The target, a bacterial DUF2769 domain-containing protein, has the sequence MAVKPIPFNTETVMKCQCTKCPVQADSACVKGKMSGMKAAMMKNPLQKEDVPGMYCSTGRATCGDTDFSKMCICMTCPIWEEYKLAEGKPMGYFCRDGASM

The starting design, a 63-residue minibinder, has the sequence SPRNQEIVRRIMKPEFKDFKKAMRDMKAAGKSFAMMDRYRNDFIARMQKKYDELMRIIEELQQ

Modelled complex:
């Protein structure tokens, strides 16, 4: 089944709930990216490496100190509904398992 | 473990269905994005506590 592409841009980054996700809550790597978010959002084009989110679009997270035993919140994200991610794979944990297909 | 996470996901599925309905109802009632965002954040916090407890229980039963 062809999945509607999820664009990686300012609009989708603003909708993304990964910054609120328990999986990333205790990661020093993610905290570092969060501190640089203002500068990252000013880049044209946006660099996926700068943004601690949008893994449903860009693929697995590069921060290695996240906690995949924590609850995934992808089902609460506006992007989940807008792009019908329940119809694709994986069923959440895109940060661990890769982009929606 | 992914298996245990799947078990907990199935147990919590009705709560997430209620969440989806609440979000649709708030949107239809004209609630602000801020109010809906606050509800989402509160829901996430409540579900995190339930998730952690369910995972603890399942892991204890497996020892």
């Amino acid at each position: 089944m062809a999945v509607k592409p999820i664009p990686f841009n300012t609009e989708t980054v603003m909708k993304c709930q990964c910054t609120k996700c328990p999986v990333q809550a205790d990661s020093a790597c993610v905290k570092g990216k969060m501190s640089g978010m203002k500068a990252a959002m000013m880049k044209n084009p946006l660099q996926k490496e700068d943004v601690p989110g949008m893994y449903c679009s860009t693929g697995r997270a590069t921060c290695g100190d996240t906690d995949f035993s924590k609850m995934c919140i992808c089902m609460t994200c506006p992007i989940w509904e807008e792009y019908k991610l329940a119809e694709g794979k994986p069923m959440g944990y895109f940060c661990r398992d890769g982009a929606s297909m | 473990s992914p298996r245990n996470q799947e078990i907990v996901r199935r147990i919590m599925k009705p709560e997430f269905k209620d969440f989806k309905k609440a979000m649709r109802d708030m949107k239809a009632a004209g609630k602000s994005f801020a109010m809906m965002d606050r509800y989402r954040n509160d829901f996430i916090a409540r579900m995190q506590k339930k998730y952690d407890e369910l995972m603890r229980i399942i892991e204890e039963l497996q020892q």

The site spans helices and loops of the target. Met71, Ile73, Met75, Thr76, Met91 and Tyr93 offer largely nonpolar surface, while Lys20, Lys70, Glu81 and Arg96 supply charge. The binder meets it with Gln5, Phe16, Phe19 and its own Lys20 on the first helix, and with a face running from Asp37 to Tyr51 on the second. All structures and binding outcomes here are computed rather than measured.

Carrying Met12Val, the modelled complex appears less stable than that of the starting design. Met12, on the binder's first helix, only grazes target Met71, and the shorter valine makes no lasting contact. So small a change hardly explains the result, although valine's lower helix propensity may contribute. Met12 is retained.

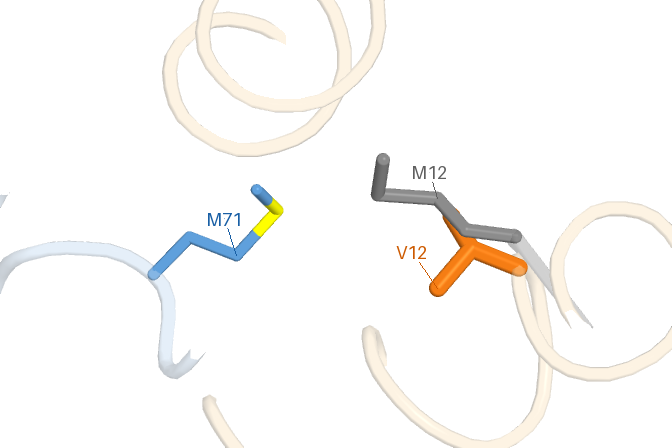
Met12Val beside target Met71, with the old side chain in gray, the new one in orange and the target in blue. In every panel, a dashed line is a polar contact in that particular model; the description keeps to bonds found in a majority of the models.

If Ile44Lys is made, binding is predicted to be far poorer. Ile44, on the second helix, rests against target Ile73, whereas the mutant cannot be placed reliably on the target. The likely cause is the cost of burying a charge where two hydrocarbon side chains otherwise meet, and the mutation is dropped.

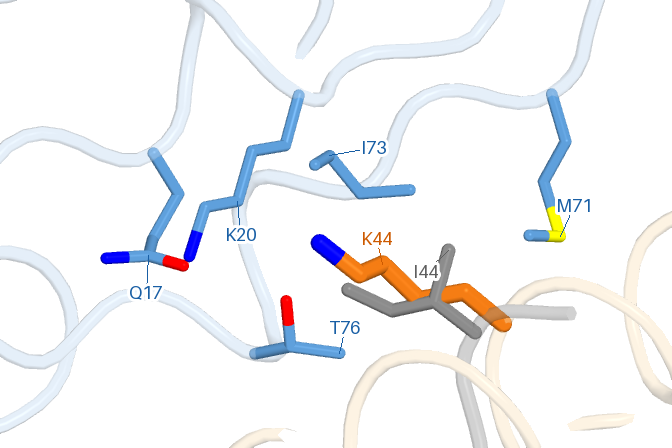
Ile44Lys among target Gln17, Lys20, Met71, Ile73 and Thr76.

Grafting Phe16Ile and Asn41Gly onto the starting design leaves its predicted grip about the same. Isoleucine keeps the contact of Phe16 with target Met75 but not with Thr76, and glycine gives up the hydrogen bond and packing of Asn41 with target Lys20. Binder Met12 meanwhile settles against target Met71, perhaps in compensation. Neither original side chain seems indispensable, but the pair is not adopted.

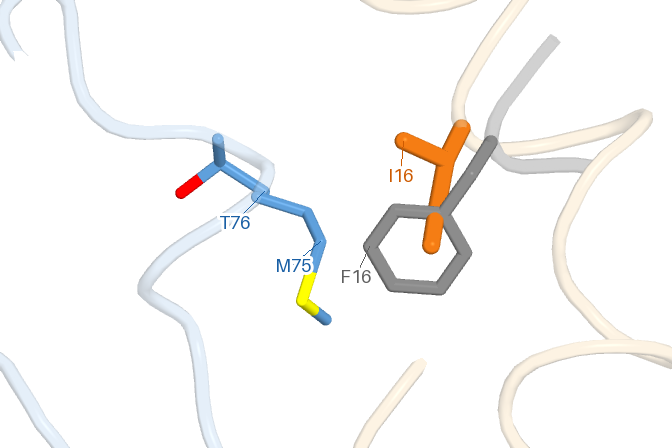
Phe16Ile with target Met75 and Thr76.

Should Met12Phe and Arg40Trp be made, recognition of the target is expected to deteriorate. Binder Arg40 lies along target Gln17, Thr76 and Pro78 and hydrogen-bonds to the Thr76 backbone, though it sits near the like charge of target Lys20. The two bulky rings may be hard to accommodate, but without a dependable model of the complex neither can be singled out. Both are discarded.

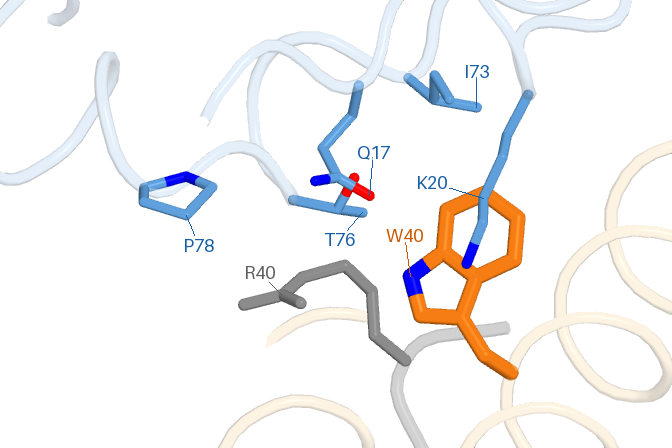
Arg40Trp with target Gln17, Lys20, Ile73, Thr76 and Pro78.

The mutant with Asn41Ser and Tyr51Ile is predicted to bind far more weakly than the starting design. Tyr51, on the second helix, lies against target Lys70 and Met71 and hydrogen-bonds to the Ser69 backbone; the mutant's placement is uncertain. Since position 41 tolerates glycine in an earlier pair, suspicion falls mainly on the lost ring. The starting design stands.

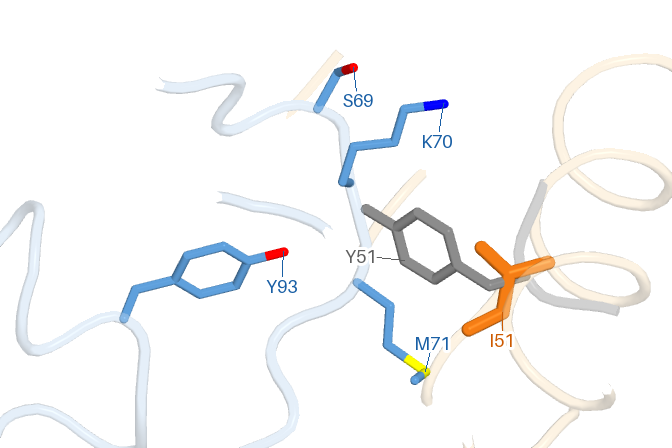
Tyr51Ile facing target Ser69, Lys70, Met71 and Tyr93.

With Asp37Tyr and Tyr51Gln, the computed complex appears less stable than the best design so far. Tyr37 forfeits the salt bridge from Asp37 to target Lys20, and Gln51 retains only the contact with target Met71. New contacts on the first helix, from Pro2 to target Arg96 and from Arg9 to target Met91 and Tyr93, apparently do not repay these losses, so the pair is set aside.

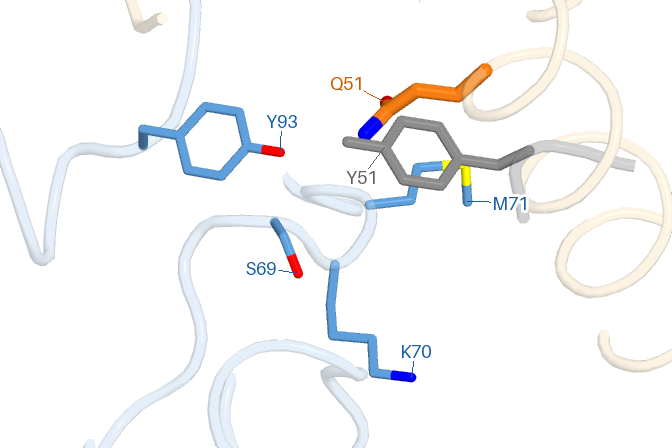
Tyr51Gln with target Ser69, Lys70, Met71 and Tyr93.

If Gln48Ile and Tyr51Lys are made, binding is expected to be much poorer. Binder Gln48 ordinarily sits against target Pro22 and Met71, a helical turn from Tyr51. No trustworthy arrangement emerges for the mutant, so it is only an inference that a flexible cation near target Lys70 substitutes badly for the ring. Neither mutation is kept.

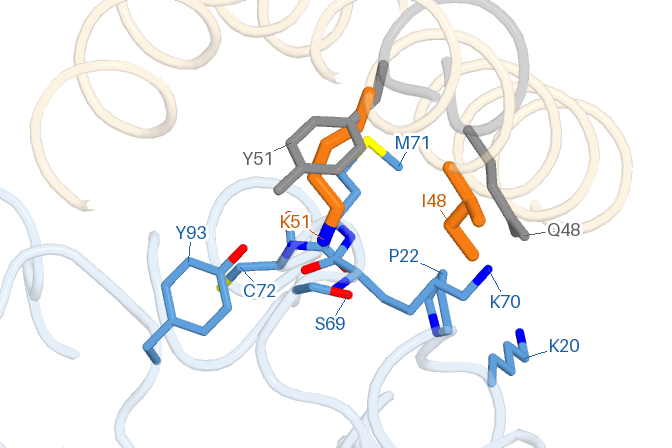
Tyr51Lys and Gln48Ile, superimposed on the earlier design's pose, with target Lys20, Pro22, Ser69, Lys70, Met71, Cys72 and Tyr93.

Grafting Lys20Arg onto the binder improves its predicted grip on the target. The lysine forms a salt bridge with target Glu81; the arginine instead hydrogen-bonds to the backbone of target Met75 and leans on Trp80. Binder Arg9 and Arg24 also gain contacts with target Met91 and Glu81, respectively. Arginine's longer reach and flat guanidinium group plausibly let it combine hydrogen bonding with packing. This mutant becomes the best design so far.

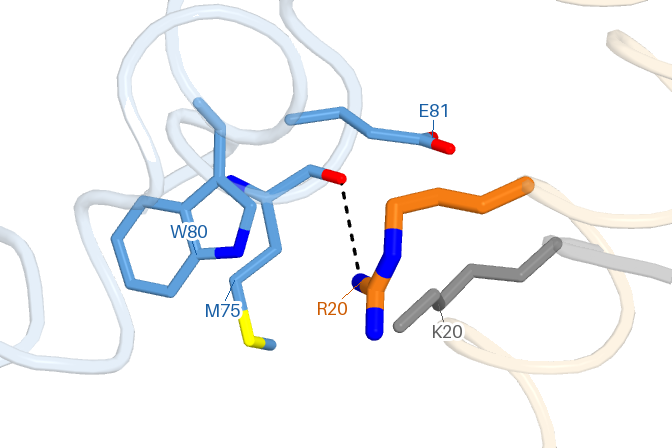
Binder Lys20Arg with target Met75, Trp80 and Glu81.

Should Gln5Ala and Tyr51Arg be added, recognition is predicted to deteriorate. Gln5 hydrogen-bonds to target Tyr93, Arg96 and the Phe68 backbone, a network that alanine cannot sustain. Arg51 still reaches the target's Ser69 backbone and Met71 but no longer Lys70, and binder Arg20 loses its Met75 hydrogen bond and Trp80 contact. Either mutation could be responsible, and both are dropped.

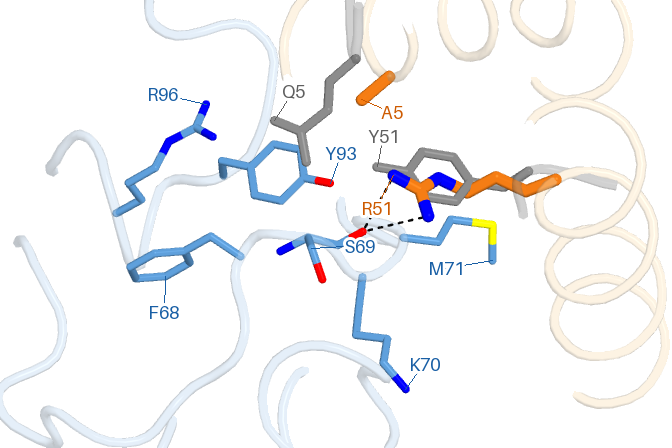
Tyr51Arg and Gln5Ala with target Phe68, Ser69, Lys70, Met71, Tyr93 and Arg96.

The mutant with Phe19Leu and Ile44Val is computed to bind about as strongly as the best design so far. Leu19 preserves the contact with target Thr76, and Val44 that with target Ile73. Taken with Ile44Lys, this suggests that nonpolar character matters more than exact size at position 44. Phe19 and Ile44 remain.

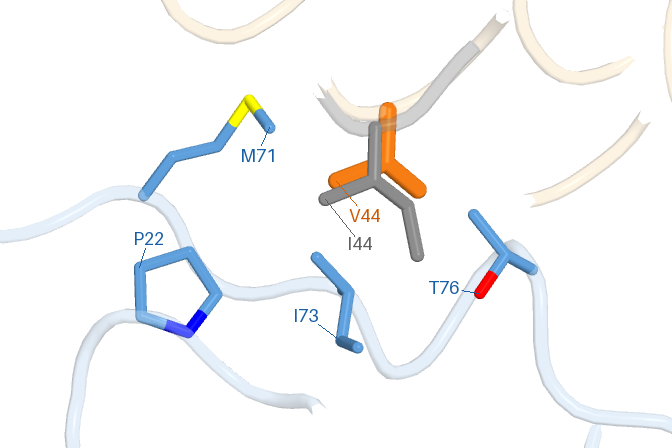
Ile44Val with target Pro22, Met71, Ile73 and Thr76.

Carrying Phe43Gly, the modelled complex appears less stable than the best design so far. Glycine removes the ring that the second helix presents to target Thr76, and binder Arg40 loses its hydrogen bond to that residue's backbone. Contacts also shift at binder Arg9, Arg20 and Arg24. Lost packing and a more flexible helix are both plausible causes, and Phe43 stays.

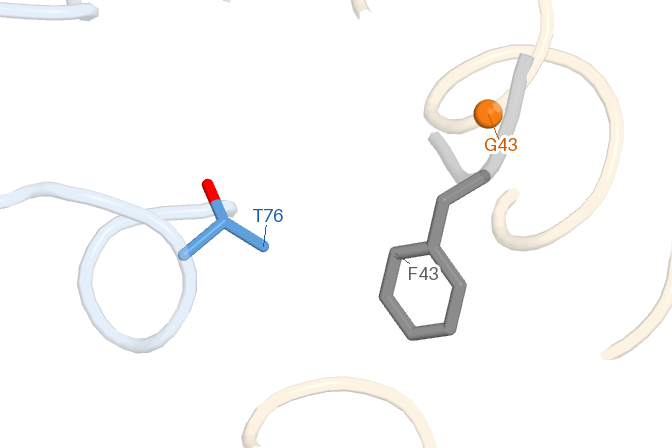
Phe43Gly beside target Thr76.

If Arg9Leu and Lys13Ala are made, binding is predicted to be better. Leu9 keeps the contacts of Arg9 with target Met75 and Met91 and adds Tyr93, placing an uncharged side chain on a nonpolar patch. Ala13 merely brushes Met75, where Lys13 has no steady partner. Binder Glu6 and Arg10 now meet target Met91, and Arg20 forms a salt bridge with target Glu81, although the Arg24 contact there and the Arg40 bond to target Thr76 lapse. The contacts point to the leucine without isolating it. Both mutations are carried forward.

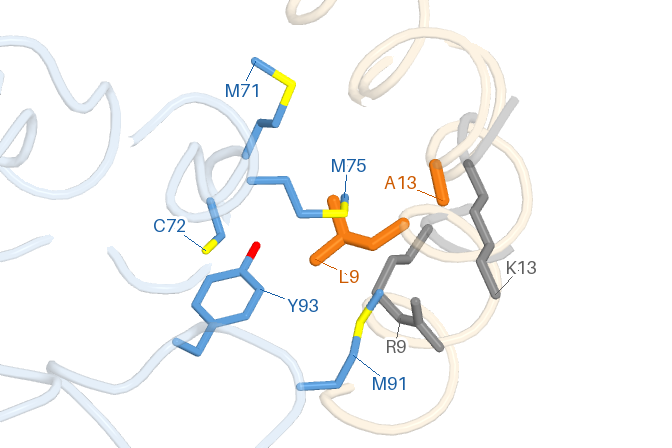
Arg9Leu and Lys13Ala with target Met71, Cys72, Met75, Met91 and Tyr93.

Grafting Leu9Thr and Tyr51Leu onto this design greatly loosens its predicted grip. Thr9 touches target Met75 and Met91 but misses Tyr93. Leu51 holds only target Met71, abandoning Lys70 and the hydrogen bonds that Tyr51 makes here to Ser69 and Tyr93. Both positions thus withdraw from target Tyr93, which may compound the damage, and the pair is rejected.

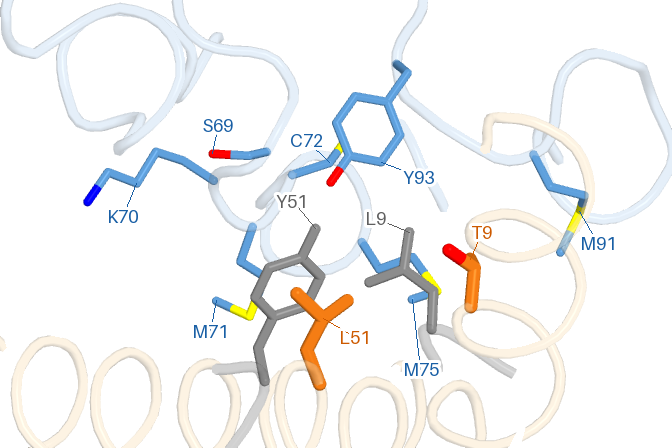
Leu9Thr and Tyr51Leu with target Ser69, Lys70, Met71, Cys72, Met75, Met91 and Tyr93.

Should Leu9Ala be made, recognition is expected to deteriorate. Alanine scarcely reaches target Met75 and Met91 and leaves Tyr93, while binder Glu6 parts from Met91. This single mutation isolates a contribution from the leucine side chain, probably its coverage of that patch. Leu9 is retained.

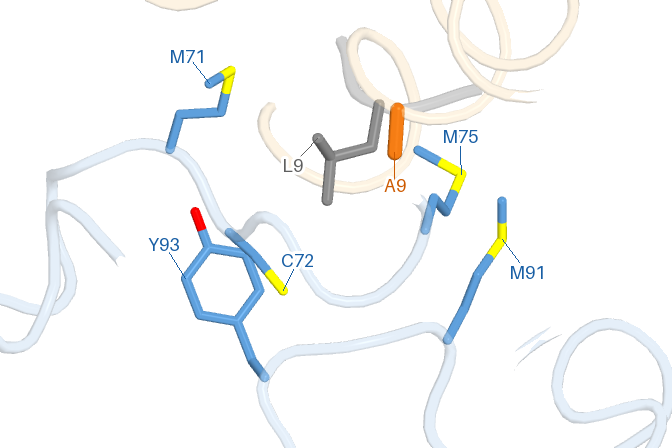
Leu9Ala with target Met71, Cys72, Met75, Met91 and Tyr93.

The mutant with Pro2Gln and Leu9Val is predicted to bind far more weakly than the best design so far. Gln2 contacts target Arg96 as proline does, but Val9 only skims target Met75. A short, β-branched side chain seems to lack leucine's reach, though the contacts do not explain why this pair fares worse than alanine alone. It is not adopted.

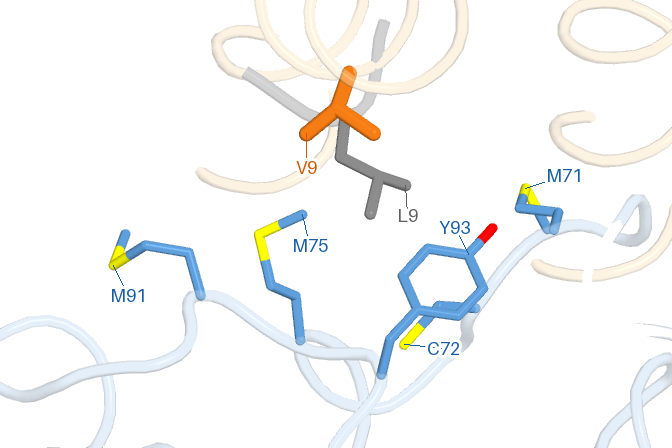
Leu9Val with target Met71, Cys72, Met75, Met91 and Tyr93.

Carrying Arg40Gly and Tyr51Phe, the modelled complex appears more stable than the best design so far. Glycine surrenders the contacts of Arg40 with target Gln17 and Lys20, but also removes a positive charge beside that lysine, which now meets binder Ile44 and hydrogen-bonds to the Asp37 backbone. Phe51 loses the tyrosine's hydrogen bonds yet still lies against target Lys70 and Met71, and binder Phe16 also reaches Met71. Relief of repulsion with the ring preserved is a reasonable reading, though neither mutation is tested alone. Both are kept.

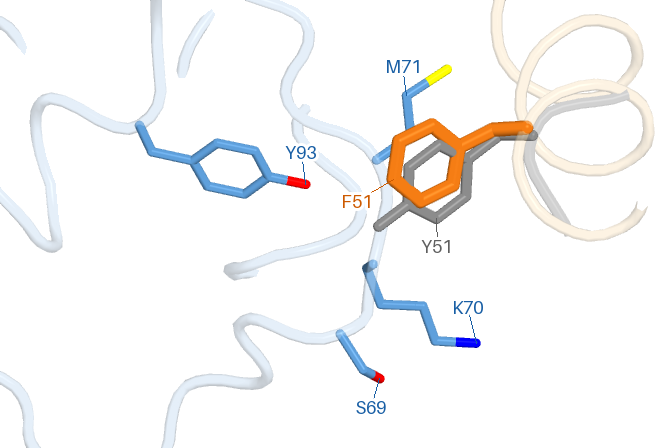
Tyr51Phe with target Ser69, Lys70, Met71 and Tyr93.

The best design overall combines Arg9Leu, Lys13Ala, Lys20Arg, Arg40Gly and Tyr51Phe. It is predicted to bind far better than the starting design, through a confidently modelled interface, and its sequence is SPRNQEIVLRIMAPEFKDFRKAMRDMKAAGKSFAMMDRYGNDFIARMQKKFDELMRIIEELQQ

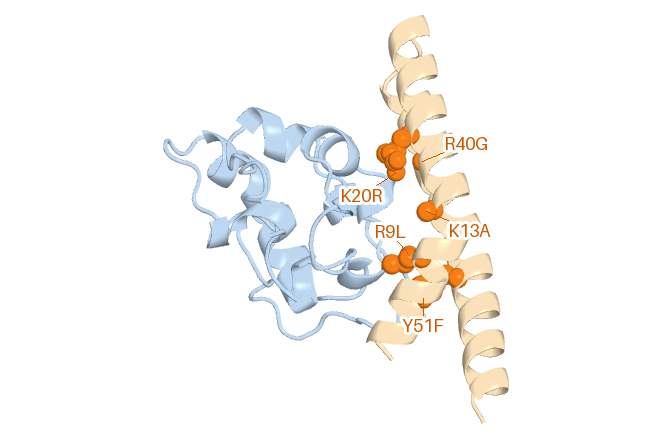
The final complex, with the target in pale blue, the binder in pale orange and side chains that differ from the start as orange spheres.

On the binder's first helix, the predictions favor leucine at position 9, spanning target Met75, Met91 and Tyr93, and arginine at 20, engaging target Glu81 and the Met75 backbone. On the second, they favor phenylalanine at 43 against target Thr76, a nonpolar residue at 44 against Ile73, and an aromatic ring at 51 against Lys70 and Met71. The evidence at 51 comes entirely from paired mutations, but every nonaromatic replacement accompanies weaker predicted binding, while the hydroxyl appears dispensable.

With less certainty, the predictions favor keeping the hydrogen bonds of Gln5 and offering target Lys20 the acid of Asp37 without a competing positive charge at 40. They disfavor short side chains at 9, valine at 12, glycine at 43 and lysine at 44.